# Side-chain changes in a minibinder against a Corynebacterium MBL fold metallo-hydrolase

This site on the MBL fold metallo-hydrolase from Corynebacterium poses a mixed chemical problem. Nonpolar side chains lie among arginines and exposed backbone groups, so a binder must cover greasy surface while providing partners for the polar atoms it shields from water. All structures and effects described here come from computation, with no experimental measurement.

Target sequence: MHNRRFNPVLVTSPVRTRSDLFGALANVLYPAERRAPTNLDGLADLLRETRVRRVIVSHWELNDDDSRQLSRVFKDVGVELVR

Starting 74-residue minibinder: MELKGLSEEEIKKMAKEAIEEVKKRKKGASEEDIKSKAANILLQELAEIDDSYDDTDLMKFAYEIVVEVFEAMQ

Backbone model:
Amino acid sequence: MHNRRFNPVLVTSPVRTRSDLFGALANVLYPAERRAPTNLDGLADLLRETRVRRVIVSHWELNDDDSRQLSRVFKDVGVELVR
Amino acid sequence: MELKGLSEEEIKKMAKEAIEEVKKRKKGASEEDIKSKAANILLQELAEIDDSYDDTDLMKFAYEIVVEVFEAMQ
């Protein structure tokens, strides 16, 4: 596990799919050899184990269904999502 | 933006070191991934030195510095 603590985390690239968000967060928060999550449970695990408190996304371009599902994951784990 | 106790030259050196660290650790990473990770590293370092700034303002500043330094290194 990387010793740096990131809070807040900035996602600078456009988020058009779930995979865009998972990859952007893993790029910042996971060490190089660790793969990005591939589903909502994996996202929740990432948020819990990295202890990030706030994620700021510059360009949120997801559809309504994905937006609701992702926002619920952030809310359930207690991480603020600023989009 | 002015951060107490740091010159612009010192902040750019911090950005350069963050970029170099990311390149070393993440061989083959895209330019955007390198800049994104380095900006997040710089943000943390600056926030540890001066915690008086709004997170959004400091993040914008950190990213802009990283982009500038990354381009100068090309």

Each step alters the parent sequence, meaning the best design so far, and is compared with it. Changed residues always belong to the binder.

## 1. N40I

Asn40, in helix 2, rests against target Phe6 and Val28 and hydrogen-bonds to the backbone of Leu10. Isoleucine is predicted to diminish binding sharply, and no reliable complex emerges. Its side chain cannot hydrogen-bond, which probably leaves a covered backbone group without a partner.

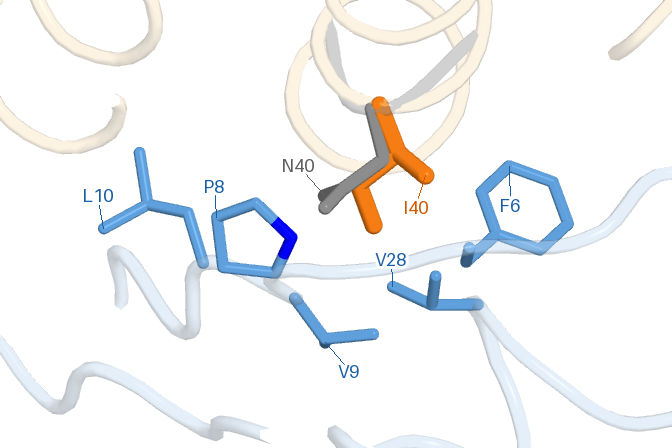
N40I laid onto the parent's pose near target Phe6, Leu10 and Val28, with the old side chain gray, the new one orange and target residues blue. Dashes in these pictures mark polar contacts in a single prediction; only those that persist from model to model count as bonds in the text.

## 2. D33R

Asp33, in helix 2, meets target Asn27 through packing and a backbone hydrogen bond. The calculation strongly disfavors the change and cannot place the binder with confidence. A long, positive side chain may not suit the space that a short acid occupies.

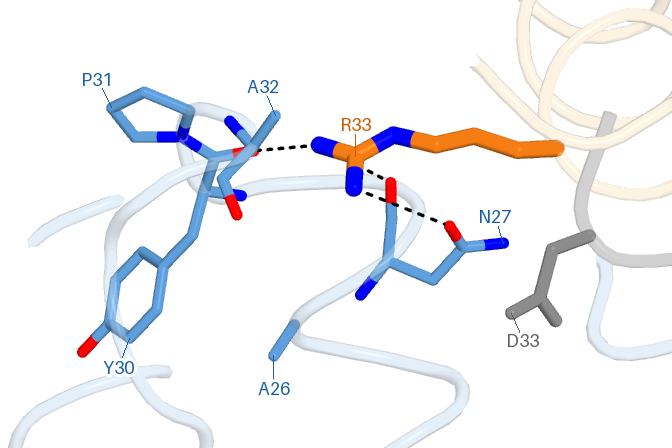
D33R with target Asn27, Tyr30 and Pro31.

## 3. E21D, K26L, M59I, Y63F

Glu21 forms a salt bridge with target Arg4, and Lys26 hydrogen-bonds to target Asn27. In helix 3, Met59 covers target Leu10 and Ile56, while Tyr63 lies against target Thr12. The modelled interface deteriorates severely, leaving no dependable pose. Weaker polar pairing or branching at position 59 could be responsible, but the four effects cannot be separated.

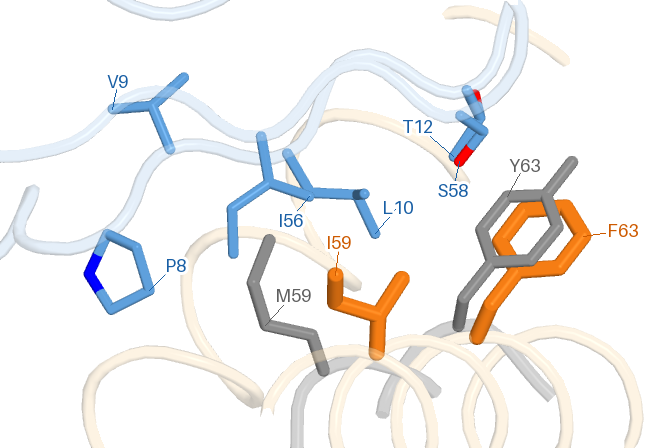
M59I and Y63F with target Leu10, Thr12 and Ile56.

## 4. K37Q

Lys37, in helix 2, lies along target Val28 and hydrogen-bonds to its backbone. Glutamine is expected to reduce affinity greatly, so the starting design remains the parent sequence. The variant's placement is uncertain, but lysine's reach and charge plausibly serve this contact better than a shorter, neutral amide.

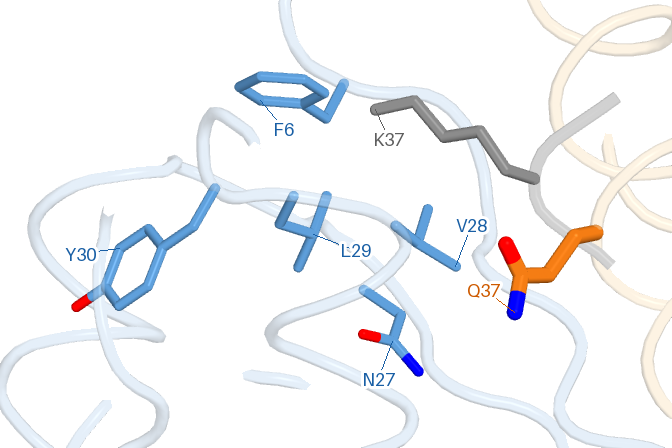
K37Q with target Asn27, Val28 and Leu29.

## 5. I11V, S36A, Q44N, T56E

Gln44, in helix 2, contacts target Arg5 and hydrogen-bonds to its backbone. Ser36 grazes target Leu10, Thr12, Asn27 and Val28, Thr56 grazes target Ile56, and Ile11 has no persistent partner. The set is predicted to boost binding, and all four changes are carried forward.

Asn44 now sits against target Phe6 and hydrogen-bonds to the backbone of Asn7 and Pro8. Ala36 and Glu56 make only marginal contacts, and Val11 makes no steady one. The shorter amide may match this target loop better, although the step does not isolate it.

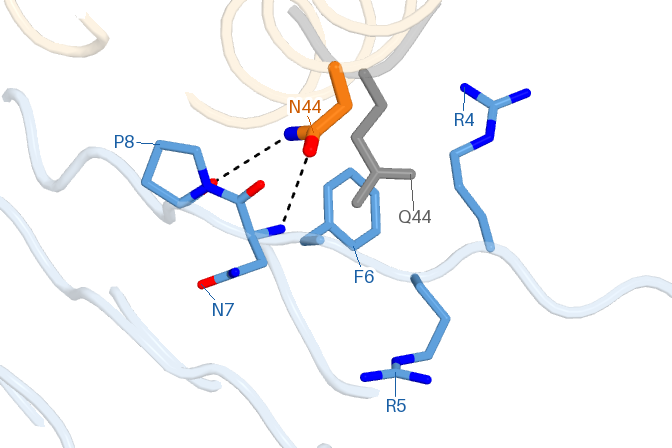
Q44N beside the target loop from Arg4 to Pro8.

## 6. K26R, E32R, K37V, I41V

Lys26 and Lys37 hydrogen-bond to target Asn27 and Val28, respectively. Ile41 lies against target Arg4 and Phe6, and Glu32 skims target Ser13. This combination is heavily disfavored by the calculation and yields no trustworthy complex. Valine cannot reproduce the Lys37 hydrogen bond, one possible cause among several.

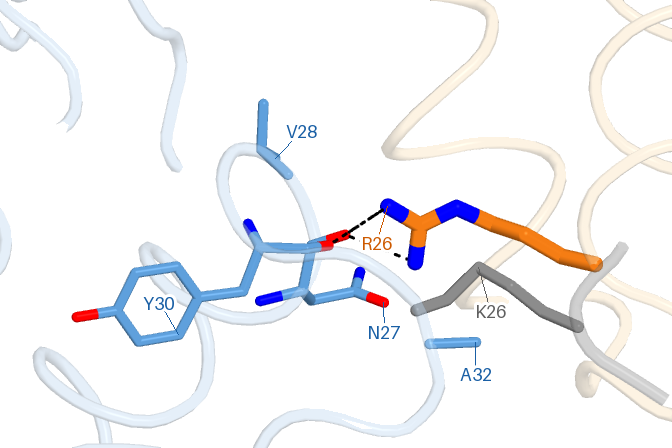
K26R with target Asn27, Tyr30 and Ala32.

## 7. E32R, A36R, E45D, D55E

Glu45 pairs with target Arg4, while Asp55 pairs with target Arg54 and touches Pro8. Glu32 lightly meets target Ser13, and Ala36 brushes target Thr12, Asn27 and Val28. Predicted binding falls steeply, and the pose is unresolved. An arginine in place of the small Ala36 may crowd the interface, and the added positive charge may suit this arginine-bearing site poorly.

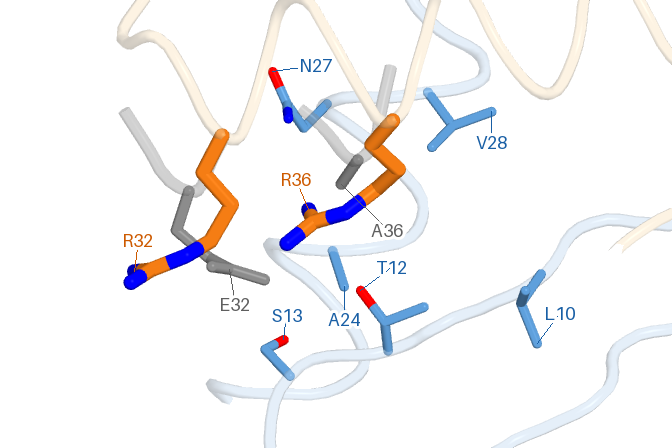
A36R and E32R with target Thr12, Ser13, Asn27 and Val28.

## 8. D33S, K37E, L43R, M59F

Asp33 and Lys37 engage the target helix at Asn27 and Val28. Leu43 contacts target Pro8, and Met59 spans target Leu10 and Ile56. A large loss of affinity is expected, with no credible binding geometry. Reversing the charge at position 37 and placing a charge beside the proline ring are both plausible liabilities.

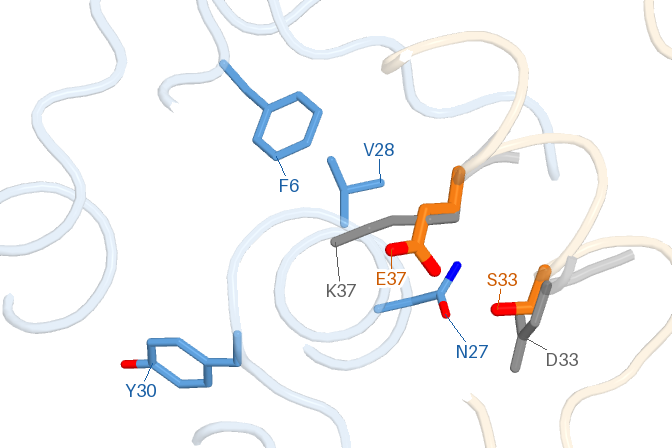
K37E and D33S laid onto the parent's pose near target Asn27 and Val28.

## 9. A47I

Ala47, in helix 2, makes no sustained contact with the target. With isoleucine the modelled interface improves, and the change joins the parent sequence. Ile47 reaches target Pro8, while binder Asp55 gives up its contact with that ring. A larger hydrocarbon side chain is probably a better neighbor for proline than a carboxylate is.

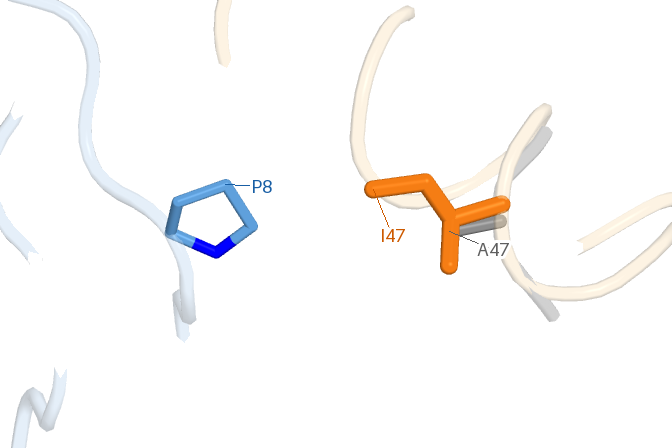
A47I with target Pro8.

## 10. E2K, V11I, L43W, M59A

Glu2 and Val11 lack steady target partners, Leu43 now only grazes target Pro8, and Met59 covers target Leu10 and Ile56. The changes are predicted to diminish binding greatly.

Trp43 packs against target Pro8, but Ala59 reaches only Leu10. Target Arg4 also loses its salt bridges to binder Glu21 and Glu45 and its packing with Ile41. The tryptophan contact apparently cannot offset thinner coverage of the strands and these losses around Arg4.

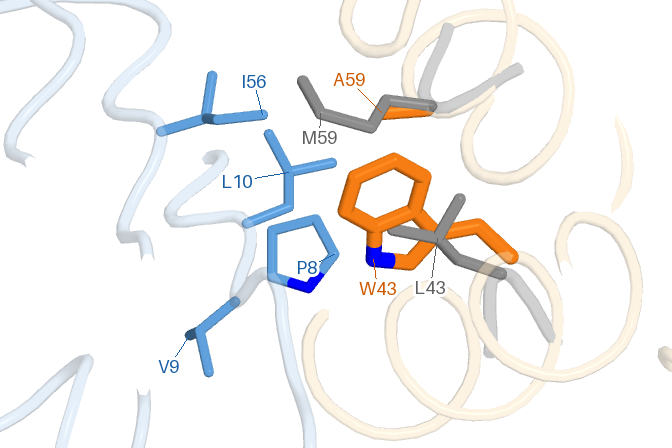
M59A and L43W with target Pro8, Leu10 and Ile56.

## 11. N44E

Asn44 contacts target Phe6 and bonds to the backbone of Asn7 and Pro8. The modelled interface deteriorates markedly with glutamate. Glu44 merely brushes target Arg5, and target Pro8 trades binder Ile47 for Asp55 and Met59. Both glutamine and asparagine bond to this loop's backbone, which suggests that it needs the hydrogen-bond donor that a carboxylate lacks.

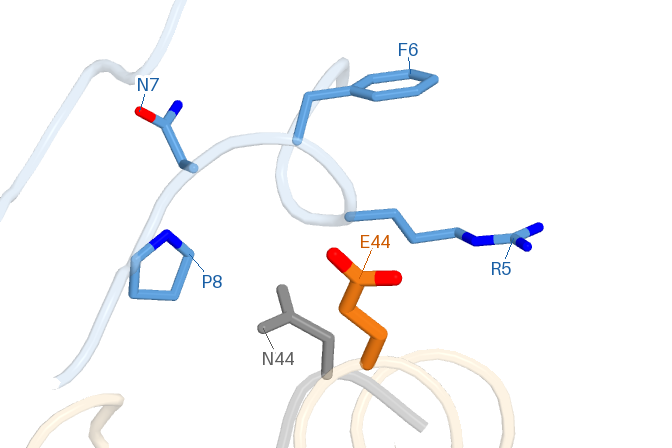
N44E with target Arg5, Phe6, Asn7 and Pro8.

## 12. D55E

Asp55, in helix 3, forms a salt bridge with target Arg54. Glutamate is expected to enhance affinity and is carried forward. It keeps the salt bridge and adds packing against target Ile56, probably through the reach of its extra methylene. The same change appears in step 7 on an earlier parent sequence, showing that a disfavored group can contain a change that is useful elsewhere.

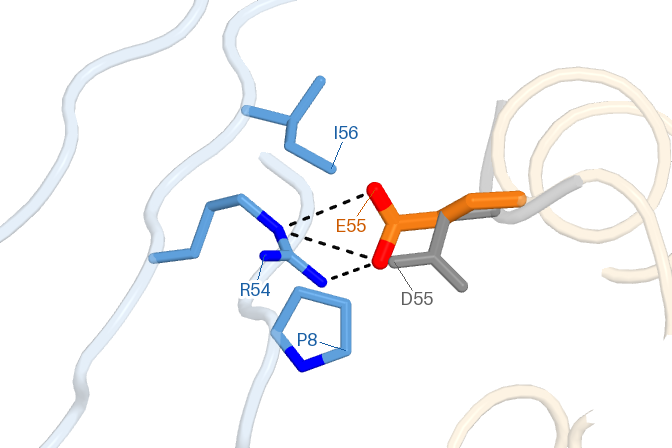
D55E with target Pro8, Arg54 and Ile56.

## 13. E21K, E32R, D33S, N44D

Glu21 pairs with target Arg4, Asp33 meets target Asn27, and Asn44 engages the target loop from Phe6 to Pro8. Glu32 has no stable contact. The calculation strongly disfavors the set and settles on no convincing pose. Lys21 may repel Arg4, and Asp44, like Glu44, lacks a side-chain donor.

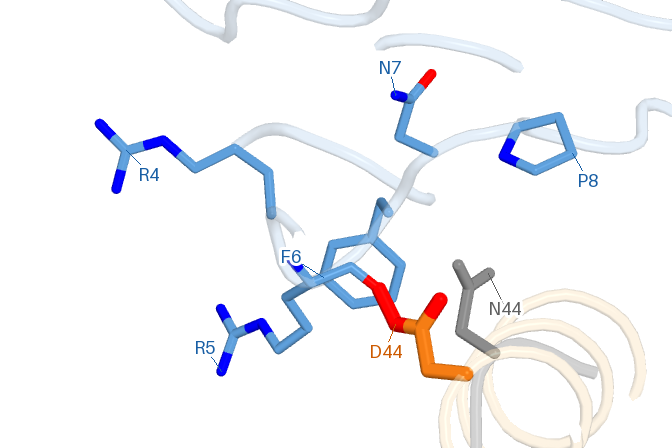
N44D with target Phe6, Asn7 and Pro8.

## 14. K26E, E32D, A36S, M59Y

Of these residues only Met59 packs firmly, against target Leu10 and Ile56. Lys26 skims target Asn27, Tyr30 and Ala32, and Ala36 skims target Thr12 and Asn27. Binding is predicted to weaken drastically, and the new contacts cannot be assigned. Tyrosine may fit the strands less well than flexible methionine, though the other changes could contribute.

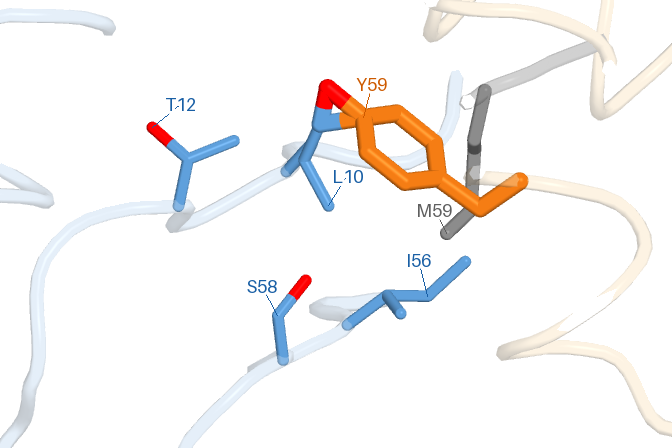
M59Y with target Leu10, Thr12 and Ile56.

## 15. K16R, R25E, K26M, E55D

Glu55 engages target Arg54 and Ile56, whereas Lys16 has no lasting contact. Arg25 lightly touches target Met1 and Ala32, and Lys26 grazes target Asn27, Tyr30 and Ala32. These changes are expected to reduce affinity substantially.

Asp55 keeps the salt bridge but loses target Ile56, and Glu25 and Met26 remain peripheral. The unchanged binder Lys37 also loses its hydrogen bond to target Val28. Reversing step 12 probably explains part of the decline.

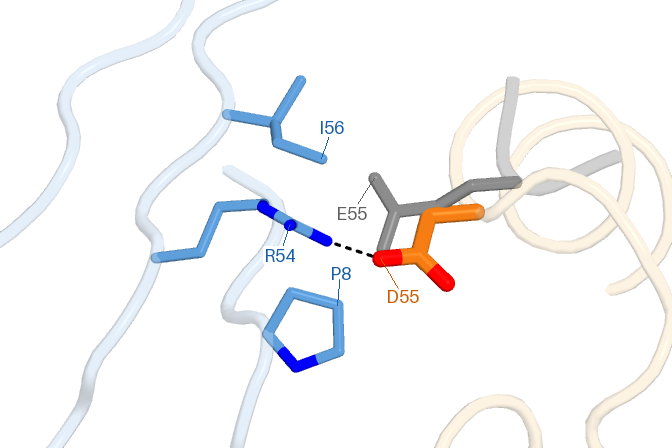
E55D with target Pro8, Arg54 and Ile56.

## 16. K35R

Lys35 lies in helix 2 without a regular target partner. Predicted binding is essentially unchanged, and the parent sequence is retained. Arg35 likewise finds no partner, so this charge-preserving change probably leaves the interface undisturbed.

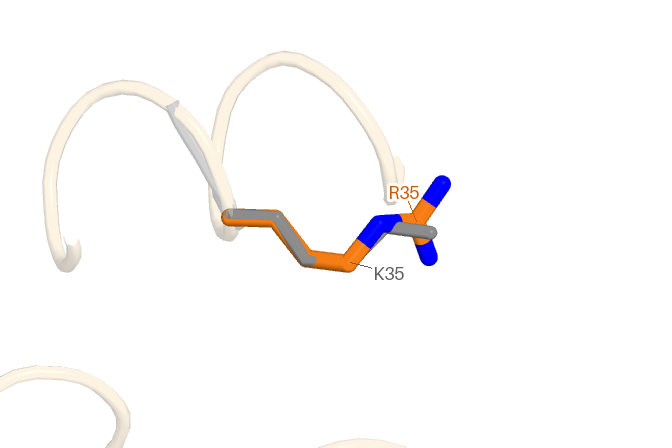
K35R, with no target residue close enough to draw.

## 17. V67M

Val67, in helix 3, makes no consistent target contact. The calculation is about indifferent to methionine, and the change is not kept. Met67 gains no contact, suggesting that extra nonpolar bulk offers little where it does not reach the target.

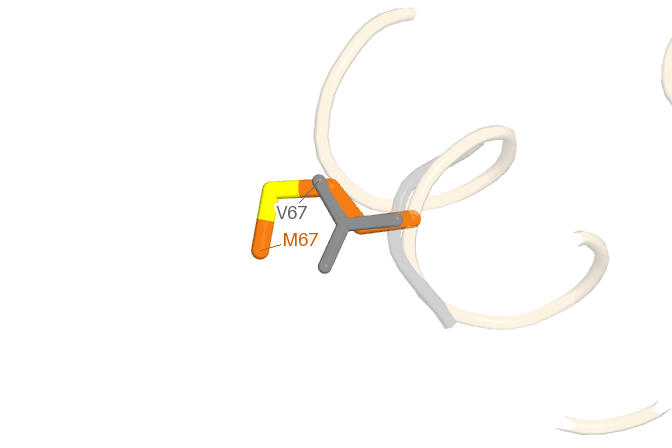
V67M, with no target residue near enough to show.

## Final design

The best design is that of step 12: MELKGLSEEEVKKMAKEAIEEVKKRKKGASEEDIKAKAANILLNELIEIDDSYDEEDLMKFAYEIVVEVFEAMQ

It carries I11V, S36A, Q44N, A47I, D55E and T56E. Its interface is confidently modelled, and it is predicted to bind far better than the starting design.

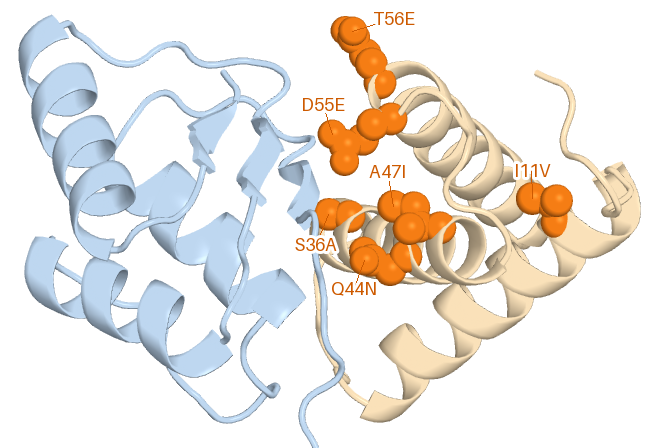
The final complex, with the target pale blue, the binder pale orange and side chains that differ from the start as orange spheres.

## What the target asks of a binder

The predictions favor a helix 2 that combines packing with hydrogen bonds to the target backbone: Asn40 to Leu10, Asn44 to Asn7 and Pro8, and Lys37 to Val28. Binder Asp33 adds a contact with target Asn27. Single changes argue against isoleucine at 40, glutamate at 44, glutamine at 37 and arginine at 33.

Around these polar contacts, the calculation favors isoleucine at 47 to cover target Pro8, and glutamate over aspartate at 55 to reach both Arg54 and Ile56. The best model also keeps binder Glu21 beside target Arg4, Ile41 against Arg4 and Phe6, Met59 across Leu10 and Ile56, and Tyr63 on Thr12, although these positions are varied only in groups.

With the same caution, the predictions support keeping position 36 small and avoiding added positive charge near the target's arginines. Conservative changes away from the interface, as at 35 and 67, bring no predicted gain.